Engineer: The target is a beta/gamma crystallin from Bosea: MIKAIYALMLLLAGAQLAQAQFVQPRLNVNAGKATPIRSFFNCQTDAIQAVSGTASHGSISTRQVTQYRCGNRTQRAVVADYTRHPGYRGPDEAFIYWGGNAQIRVHLNVQ
The starting binder is a nanobody: QVQLVESGGGLVQPGGRLRLSCAASGFTFSSSAMQWYRQSPGTERELVAAIRSRRGKTDYGDSVKGRFTISRDNAKTTVYLEMNSLKPEDTATYYCSAEVSPFDYWGRGTQVTVSS

Co-folded model of the target and the binder:
Amino acid sequence: MIKAIYALMLLLAGAQLAQAQFVQPRLNVNAGKATPIRSFFNCQTDAIQAVSGTASHGSISTRQVTQYRCGNRTQRAVVADYTRHPGYRGPDEAFIYWGGNAQIRVHLNVQ
Amino acid sequence: QVQLVESGGGLVQPGGRLRLSCAASGFTFSSSAMQWYRQSPGTERELVAAIRSRRGKTDYGDSVKGRFTISRDNAKTTVYLEMNSLKPEDTATYYCSAEVSPFDYWGRGTQVTVSS
């Protein structure tokens, strides 16, 4: 009980390094169809974001959607989907770029 | 480093009122939508209230509409939830959330218990 609580708190509130990087857990993705891994939106303008990405053992595609975001039931957004290379299972990393020079690294576990 | 710190939870009788606060730091608060969620053990987390970054437009879950009010103070980088006419079914952990695309940030939560 106590150890599990501390482990959770370390994931959420740990050292300064963890604060800068936590809430980025490894995502489990199934080997089936494309899996949504991130959503990109602008709460100030409802503008569609320019989004692209790469992965070491898969590919990143995008689609425009409407989501409940920013307190807006019809917020326009771009979803990044991951599709593994045929036959691949194991860890992967994706890099997703938006807004010209922003990027995020996503850690994946392909099952 | 983003931080969201909730406060103001506690034990209250049915019909009572509470005011929750969420102090935010580490991001551009005025550009972000802010939300309150709640969760009871064994249930899915549910949206309680949301307030947009621009013009402060609000939205509420059906079960709290008319009883709860979300507001924000951009100068203090704080979002509030005023809870009136509290019922036992409002008992939950209440979480503050910030949407800073493409990230969702969450506070640790504050417990609200409504019991006679």
How does it sit?

Analyst: All structures and binding outcomes here are predictions, with no measurements behind them. Numbering runs sequentially along each chain. The binder's CDR3 lies against target Phe40, Phe41, Trp98 and Ile104 and forms salt bridges with Arg69. CDR2 meets the target loop from Tyr68 to Arg73, while CDR1 touches target Gln44 and Cys70.

Engineer: Binder Asp104, in CDR3, pairs with target Arg69. Would D104E be worth keeping?

Analyst: Not especially; predicted binding barely changes, so the baseline stays. Glu104 makes no steady contact, suggesting that this salt bridge alone is dispensable.

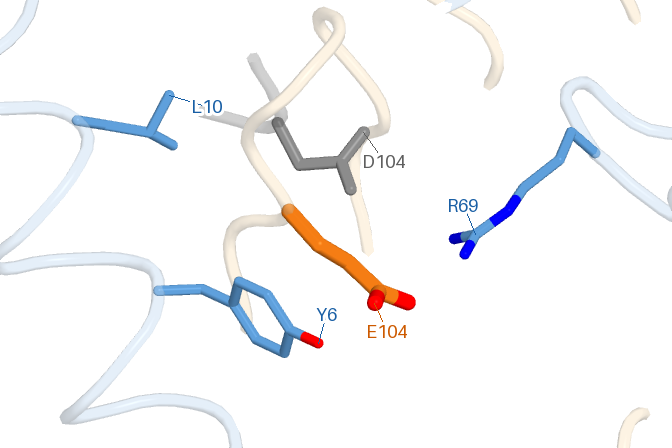
D104E near target Arg69, with the old side chain gray, the new one orange and target residues blue. Each close-up shows one of several predicted models, with close polar atoms joined by dashes; the discussion ignores those that don't recur across predictions.

Engineer: Binder Asp59, in CDR2, hydrogen-bonds to target Tyr68 and pairs with Arg73. How would binding shift with D59A?

Analyst: It is predicted to weaken, and no reliable pose emerges. Alanine can make neither interaction, so the carboxylate probably anchors CDR2.

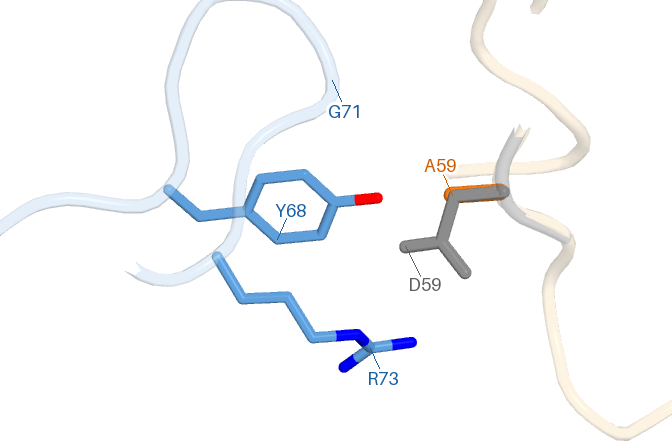
D59A laid onto the baseline pose, near target Tyr68 and Arg73.

Engineer: Take R54S, D59S and S101T. Binder Arg54 grazes target Gln44, Asp59 holds Tyr68 and Arg73, and Ser101 packs against Phe41 and bonds to its backbone. What happens to the bound state?

Analyst: It is predicted to be destabilised, with placement uncertain. Losing Asp59 could suffice, but the substitutions cannot be separated.

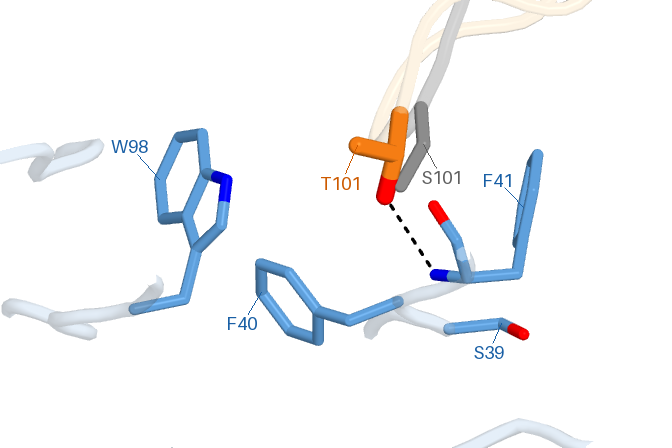
S101T near target Phe40 and Phe41.

Engineer: Is S101N alone, at that contact with target Phe41, expected to increase affinity?

Analyst: Yes, an increase is expected, and this becomes the baseline. Asn101 keeps serine's contacts and also reaches target Phe40. Binder Ser53 gains a hydrogen bond to the target's Cys43 backbone, and binder Pro102 a backbone bond to Arg38. The larger amide may fill the site better while preserving hydrogen bonding.

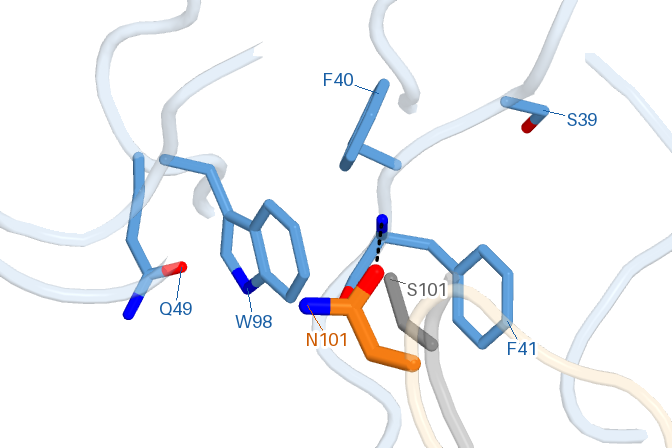
S101N near target Phe40, Phe41 and Gln49.

Engineer: Consider S53Y, D59N and N101D, whose old residues bond to target Cys43, Tyr68 and Arg73, and Phe41 respectively. Is that a downgrade?

Analyst: Yes, a large predicted downgrade, without a dependable pose. Added bulk at 53, lost charge at 59 or new charge beside the target's phenylalanines could each contribute.

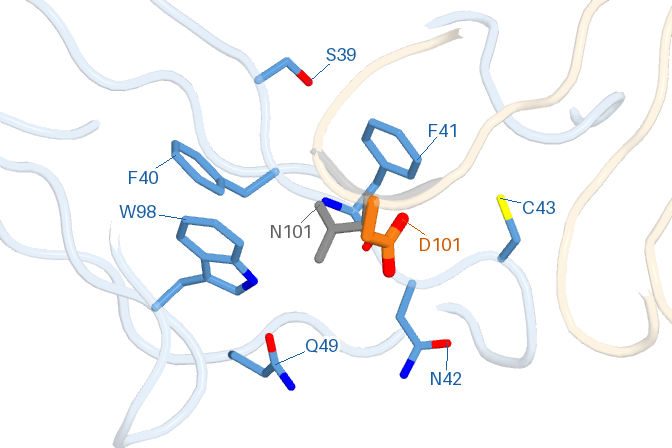
N101D laid onto the baseline pose, near target Phe40 and Phe41.

Engineer: Binder Ser31 bonds to target Gln44, Ser53 bonds to Cys43, and Arg54 brushes Gln44. Is the variant with S31A, S53A and R54N predicted to bind better?

Analyst: Yes, predicted better, and all three enter the baseline. Ala31 rests against target Gln44 and Ala53 against Cys43, while Asn54 bonds to the Gln44 backbone. Compact side chains may suit this loop, though no single substitution can be credited.

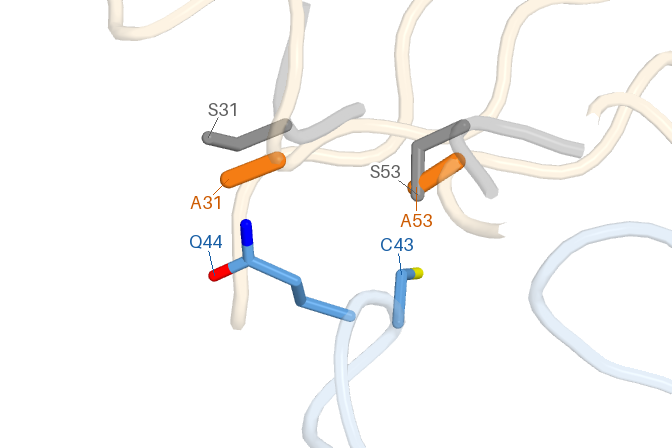
S31A and S53A beside target Cys43 and Gln44.

Engineer: Binder Glu99 pairs with target Arg69 and bonds to the Cys70 backbone, Asn101 bonds to Phe41 and Gln49, and Pro102 contacts Arg38, Phe40 and Trp98. Are E99L, N101V and P102I worth adopting?

Analyst: No, predicted binding declines sharply, and the pose is unresolved. These hydrophobic side chains cannot hydrogen-bond, and losing proline may loosen CDR3.

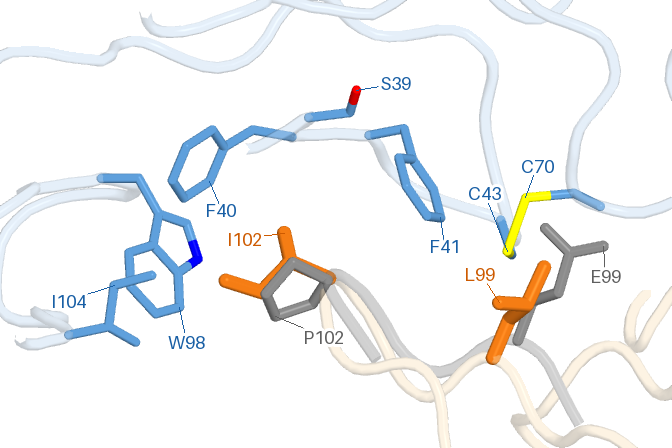
P102I and E99L near target Phe40, Phe41, Cys70 and Trp98.

Engineer: How would binding shift if D104I replaced the binder aspartate paired with target Arg69?

Analyst: The prediction is that it weakens. The pose moves and binder Ile104 only grazes Arg69. Binder Asn101 gains contact with target Phe40, but Glu99 loses its salt bridge and Asn54 its backbone bond. Leaving Arg69 without either acidic partner may be the cost.

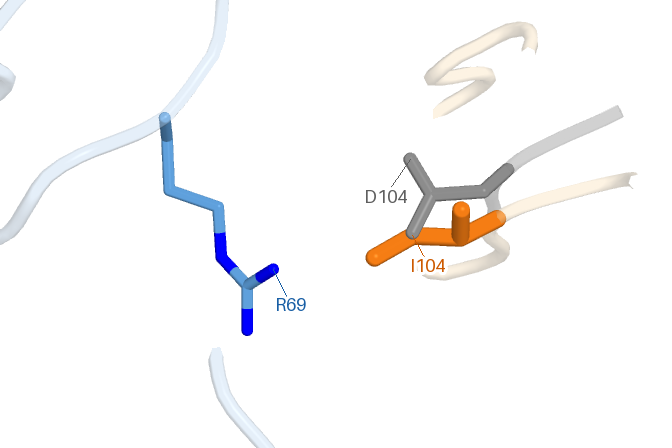
D104I beside target Arg69.

Engineer: Now combine Q35L, E99D and D104I. Binder Gln35, in CDR1, has no steady contact, while both acids pair with target Arg69. How does the bound state respond?

Analyst: It is predicted to be stabilised, giving a new baseline. In a shifted pose, Asp99 keeps the salt bridge and Cys70 backbone bond, and adds packing against that target cysteine. Binder Ile104 lies against Arg69, and Leu35 lightly touches target Tyr68 and Gly71. D104I hurt alone, so context matters: perhaps isoleucine works once the shorter acid holds Arg69, though Leu35 may also contribute.

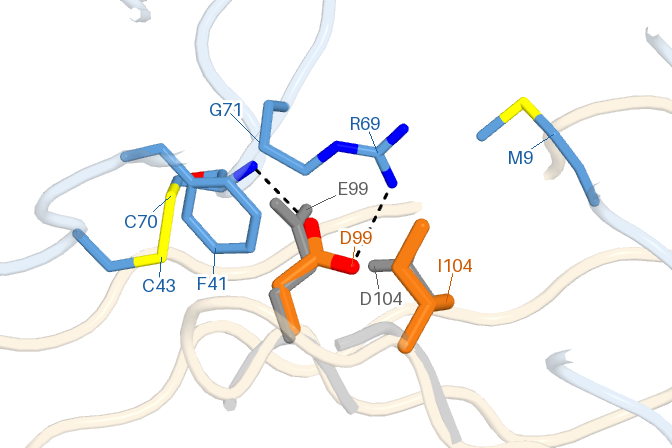
E99D and D104I near target Phe41, Arg69 and Cys70, with the old binder laid onto the new pose.

Engineer: Binder Ala50 skims target Tyr68 and Gly71, Asp59 holds Tyr68 and Arg73, and Tyr105 skims Leu17. Should A50S, D59T and Y105I raise affinity?

Analyst: No, a large decrease is expected. The binder shifts, making new contacts with target Phe22, Cys43 and Gln44. However, Ser50 and Thr59 merely brush target Gly71, and binder Arg52 loses its bond to that backbone. The extra packing apparently cannot replace CDR2's polar contacts.

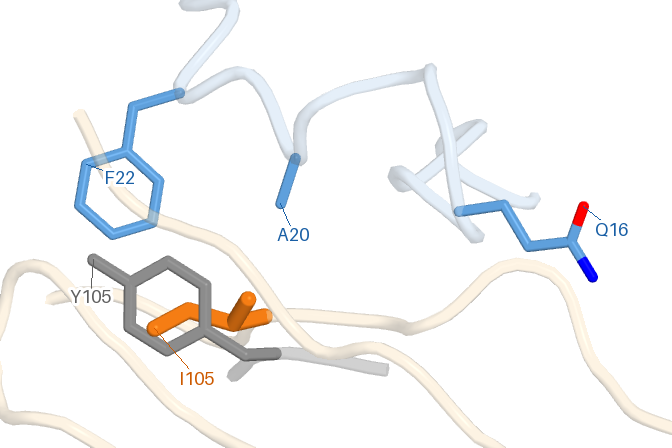
Y105I near target Gln16, Ala20 and Phe22.

Engineer: Binder Pro102 sits against target Arg38, Phe40 and Trp98. Is P102A a downgrade?

Analyst: Yes, predicted binding falls steeply. Ala102 still touches both aromatics and bonds to Arg38 through its backbone, but binder Asn101 loses its hold on target Phe41. Proline's rigid ring probably positions its neighbour.

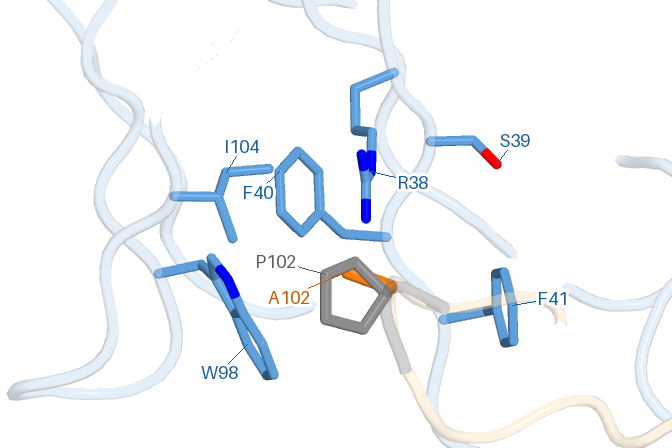
P102A near target Arg38, Phe40, Phe41 and Trp98.

Engineer: Binder Ala31 contacts target Gln44, binder Ile104 contacts Arg69, and Tyr105 grazes Leu17. Is the variant with A31F, I104Y and Y105G predicted better?

Analyst: No, predicted far worse. Tyr104 bonds to the target's Ser39 backbone and meets Phe41 and Arg69, but Phe31 makes only glancing contact and Gly105 nothing steady. The pose shifts, and binder Pro102 leaves target Arg38. Bulk or added flexibility may be responsible; the contacts don't settle it.

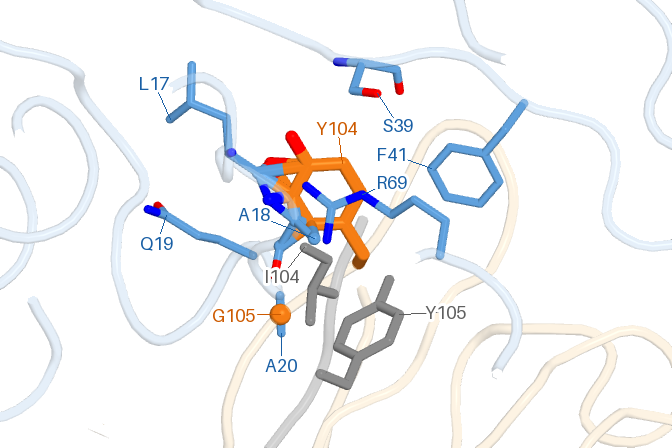
I104Y and Y105G near target Leu17, Ser39, Phe41 and Arg69.

Engineer: Binder Asp59 pairs with target Arg73, Asp99 pairs with Arg69, and Pro102 meets Arg38, Phe40 and Trp98. Would D59T, D99E and P102I be worth keeping?

Analyst: No, predicted binding drops heavily. The pose moves and both salt bridges vanish, although Thr59 and Glu99 bond to the target backbone. Ile102 retains the aromatic contacts, yet binder Asn101 again loses target Phe41, consistent with proline shaping CDR3.

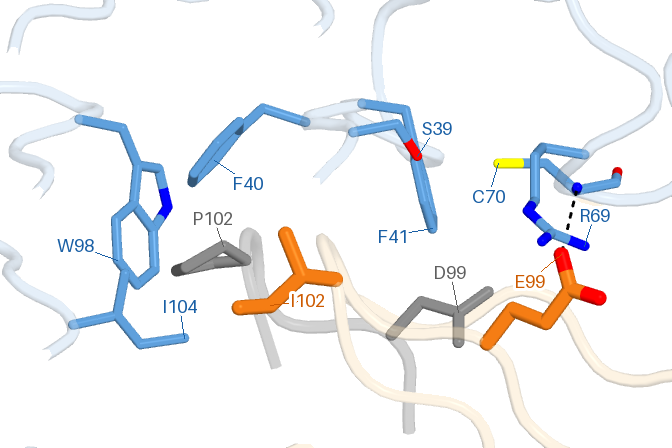
P102I and D99E near target Phe40, Phe41, Arg69 and Trp98.

Engineer: Binder Ala33 rests on target Cys70, Pro102 on Arg38, Phe40 and Trp98, and Phe103 on target Phe22 and Ile104. How would A33Y, P102A and F103L shift binding?

Analyst: It is expected to weaken greatly, with no trustworthy placement. P102A was already very costly alone, so this says little about the other two.

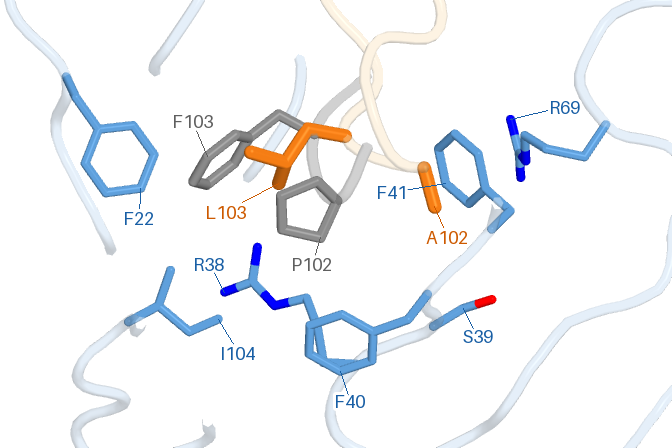
F103L and P102A laid onto the baseline pose, near target Phe22, Phe40 and Ile104.

Engineer: Binder Tyr105 just reaches target Leu17. What does Y105F do to the bound state?

Analyst: It is essentially unaltered in the prediction, so tyrosine stays. Phe105 has no steady contact, and the hydroxyl seems unimportant.

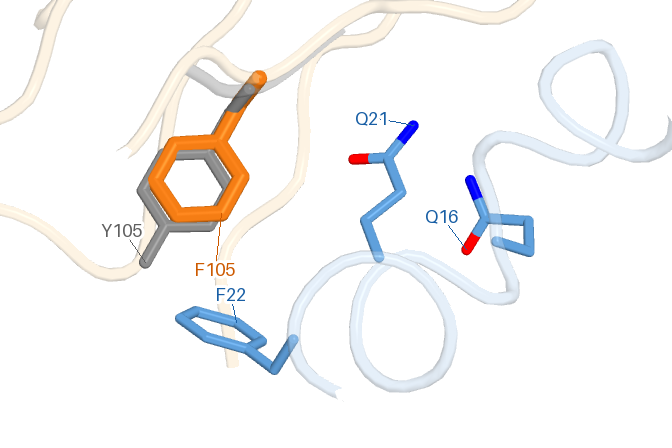
Y105F near target Gln16, Gln21 and Phe22.

Engineer: Binder Arg52 bonds to target Gly71 and lies against Asn72, Asn54 now only brushes Gln44, and Asp99 pairs with Arg69. Are R52G, N54Q and D99Q expected to increase affinity?

Analyst: No, a large decrease is expected. Gln54 bonds to the target's Gln44 backbone and Gln99 to Cys70's, but Gly52 only grazes Cys70. The salt bridge disappears, as does binder Ile104's contact with Arg69. Losing both charged side chains plausibly undermines the grip on this loop.

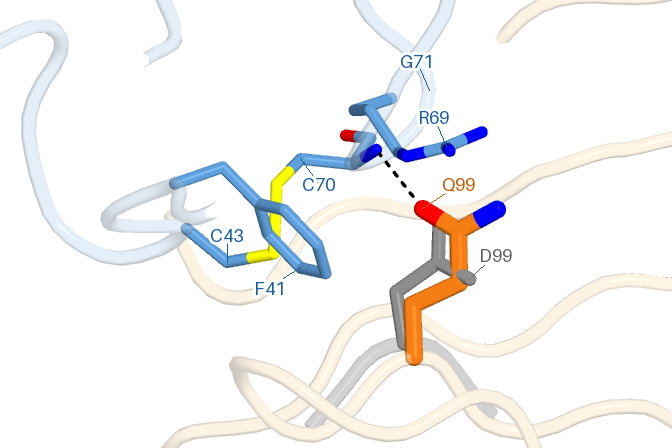
D99Q near target Phe41, Arg69 and Cys70.

Engineer: Which design is best overall?

Analyst: The one carrying S31A, Q35L, S53A, R54N, E99D, S101N and D104I: QVQLVESGGGLVQPGGRLRLSCAASGFTFSASAMLWYRQSPGTERELVAAIRANRGKTDYGDSVKGRFTISRDNAKTTVYLEMNSLKPEDTATYYCSADVNPFIYWGRGTQVTVSS
It is predicted to bind far better than the start, with moderate confidence in its interface.

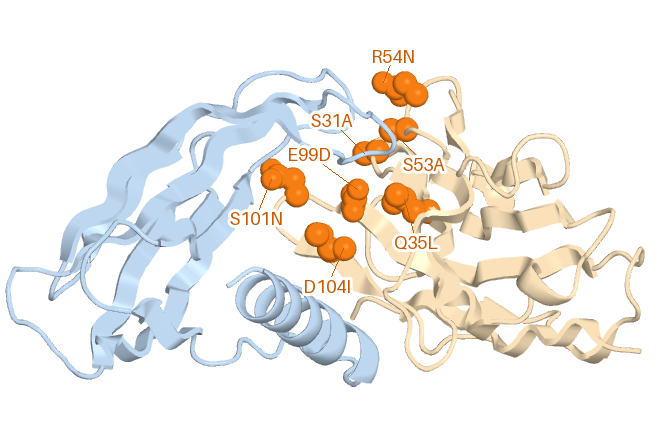
The final complex, target pale blue and binder pale orange, with side chains changed from the start as orange spheres.

Engineer: What does this target want from a binder?

Analyst: The predictions favor acids facing two target arginines: Asp59 for Arg73 and Tyr68, and Asp99 for Arg69. They favor a neutral amide, Asn101, at target Phe41, and rigid Pro102 against Phe40 and Trp98. Binder Arg52 bonding to target Gly71, Phe103 against target Phe22 and Ile104, and small residues at binder positions 31, 33 and 53 also appear suitable, though none was varied alone. Isoleucine at binder position 104 is favored only alongside Leu35 and Asp99. The predictions argue against replacing Asp59 or Pro102, leaving target Arg69 without an acidic partner, or trading these polar anchors for extra hydrophobic contact.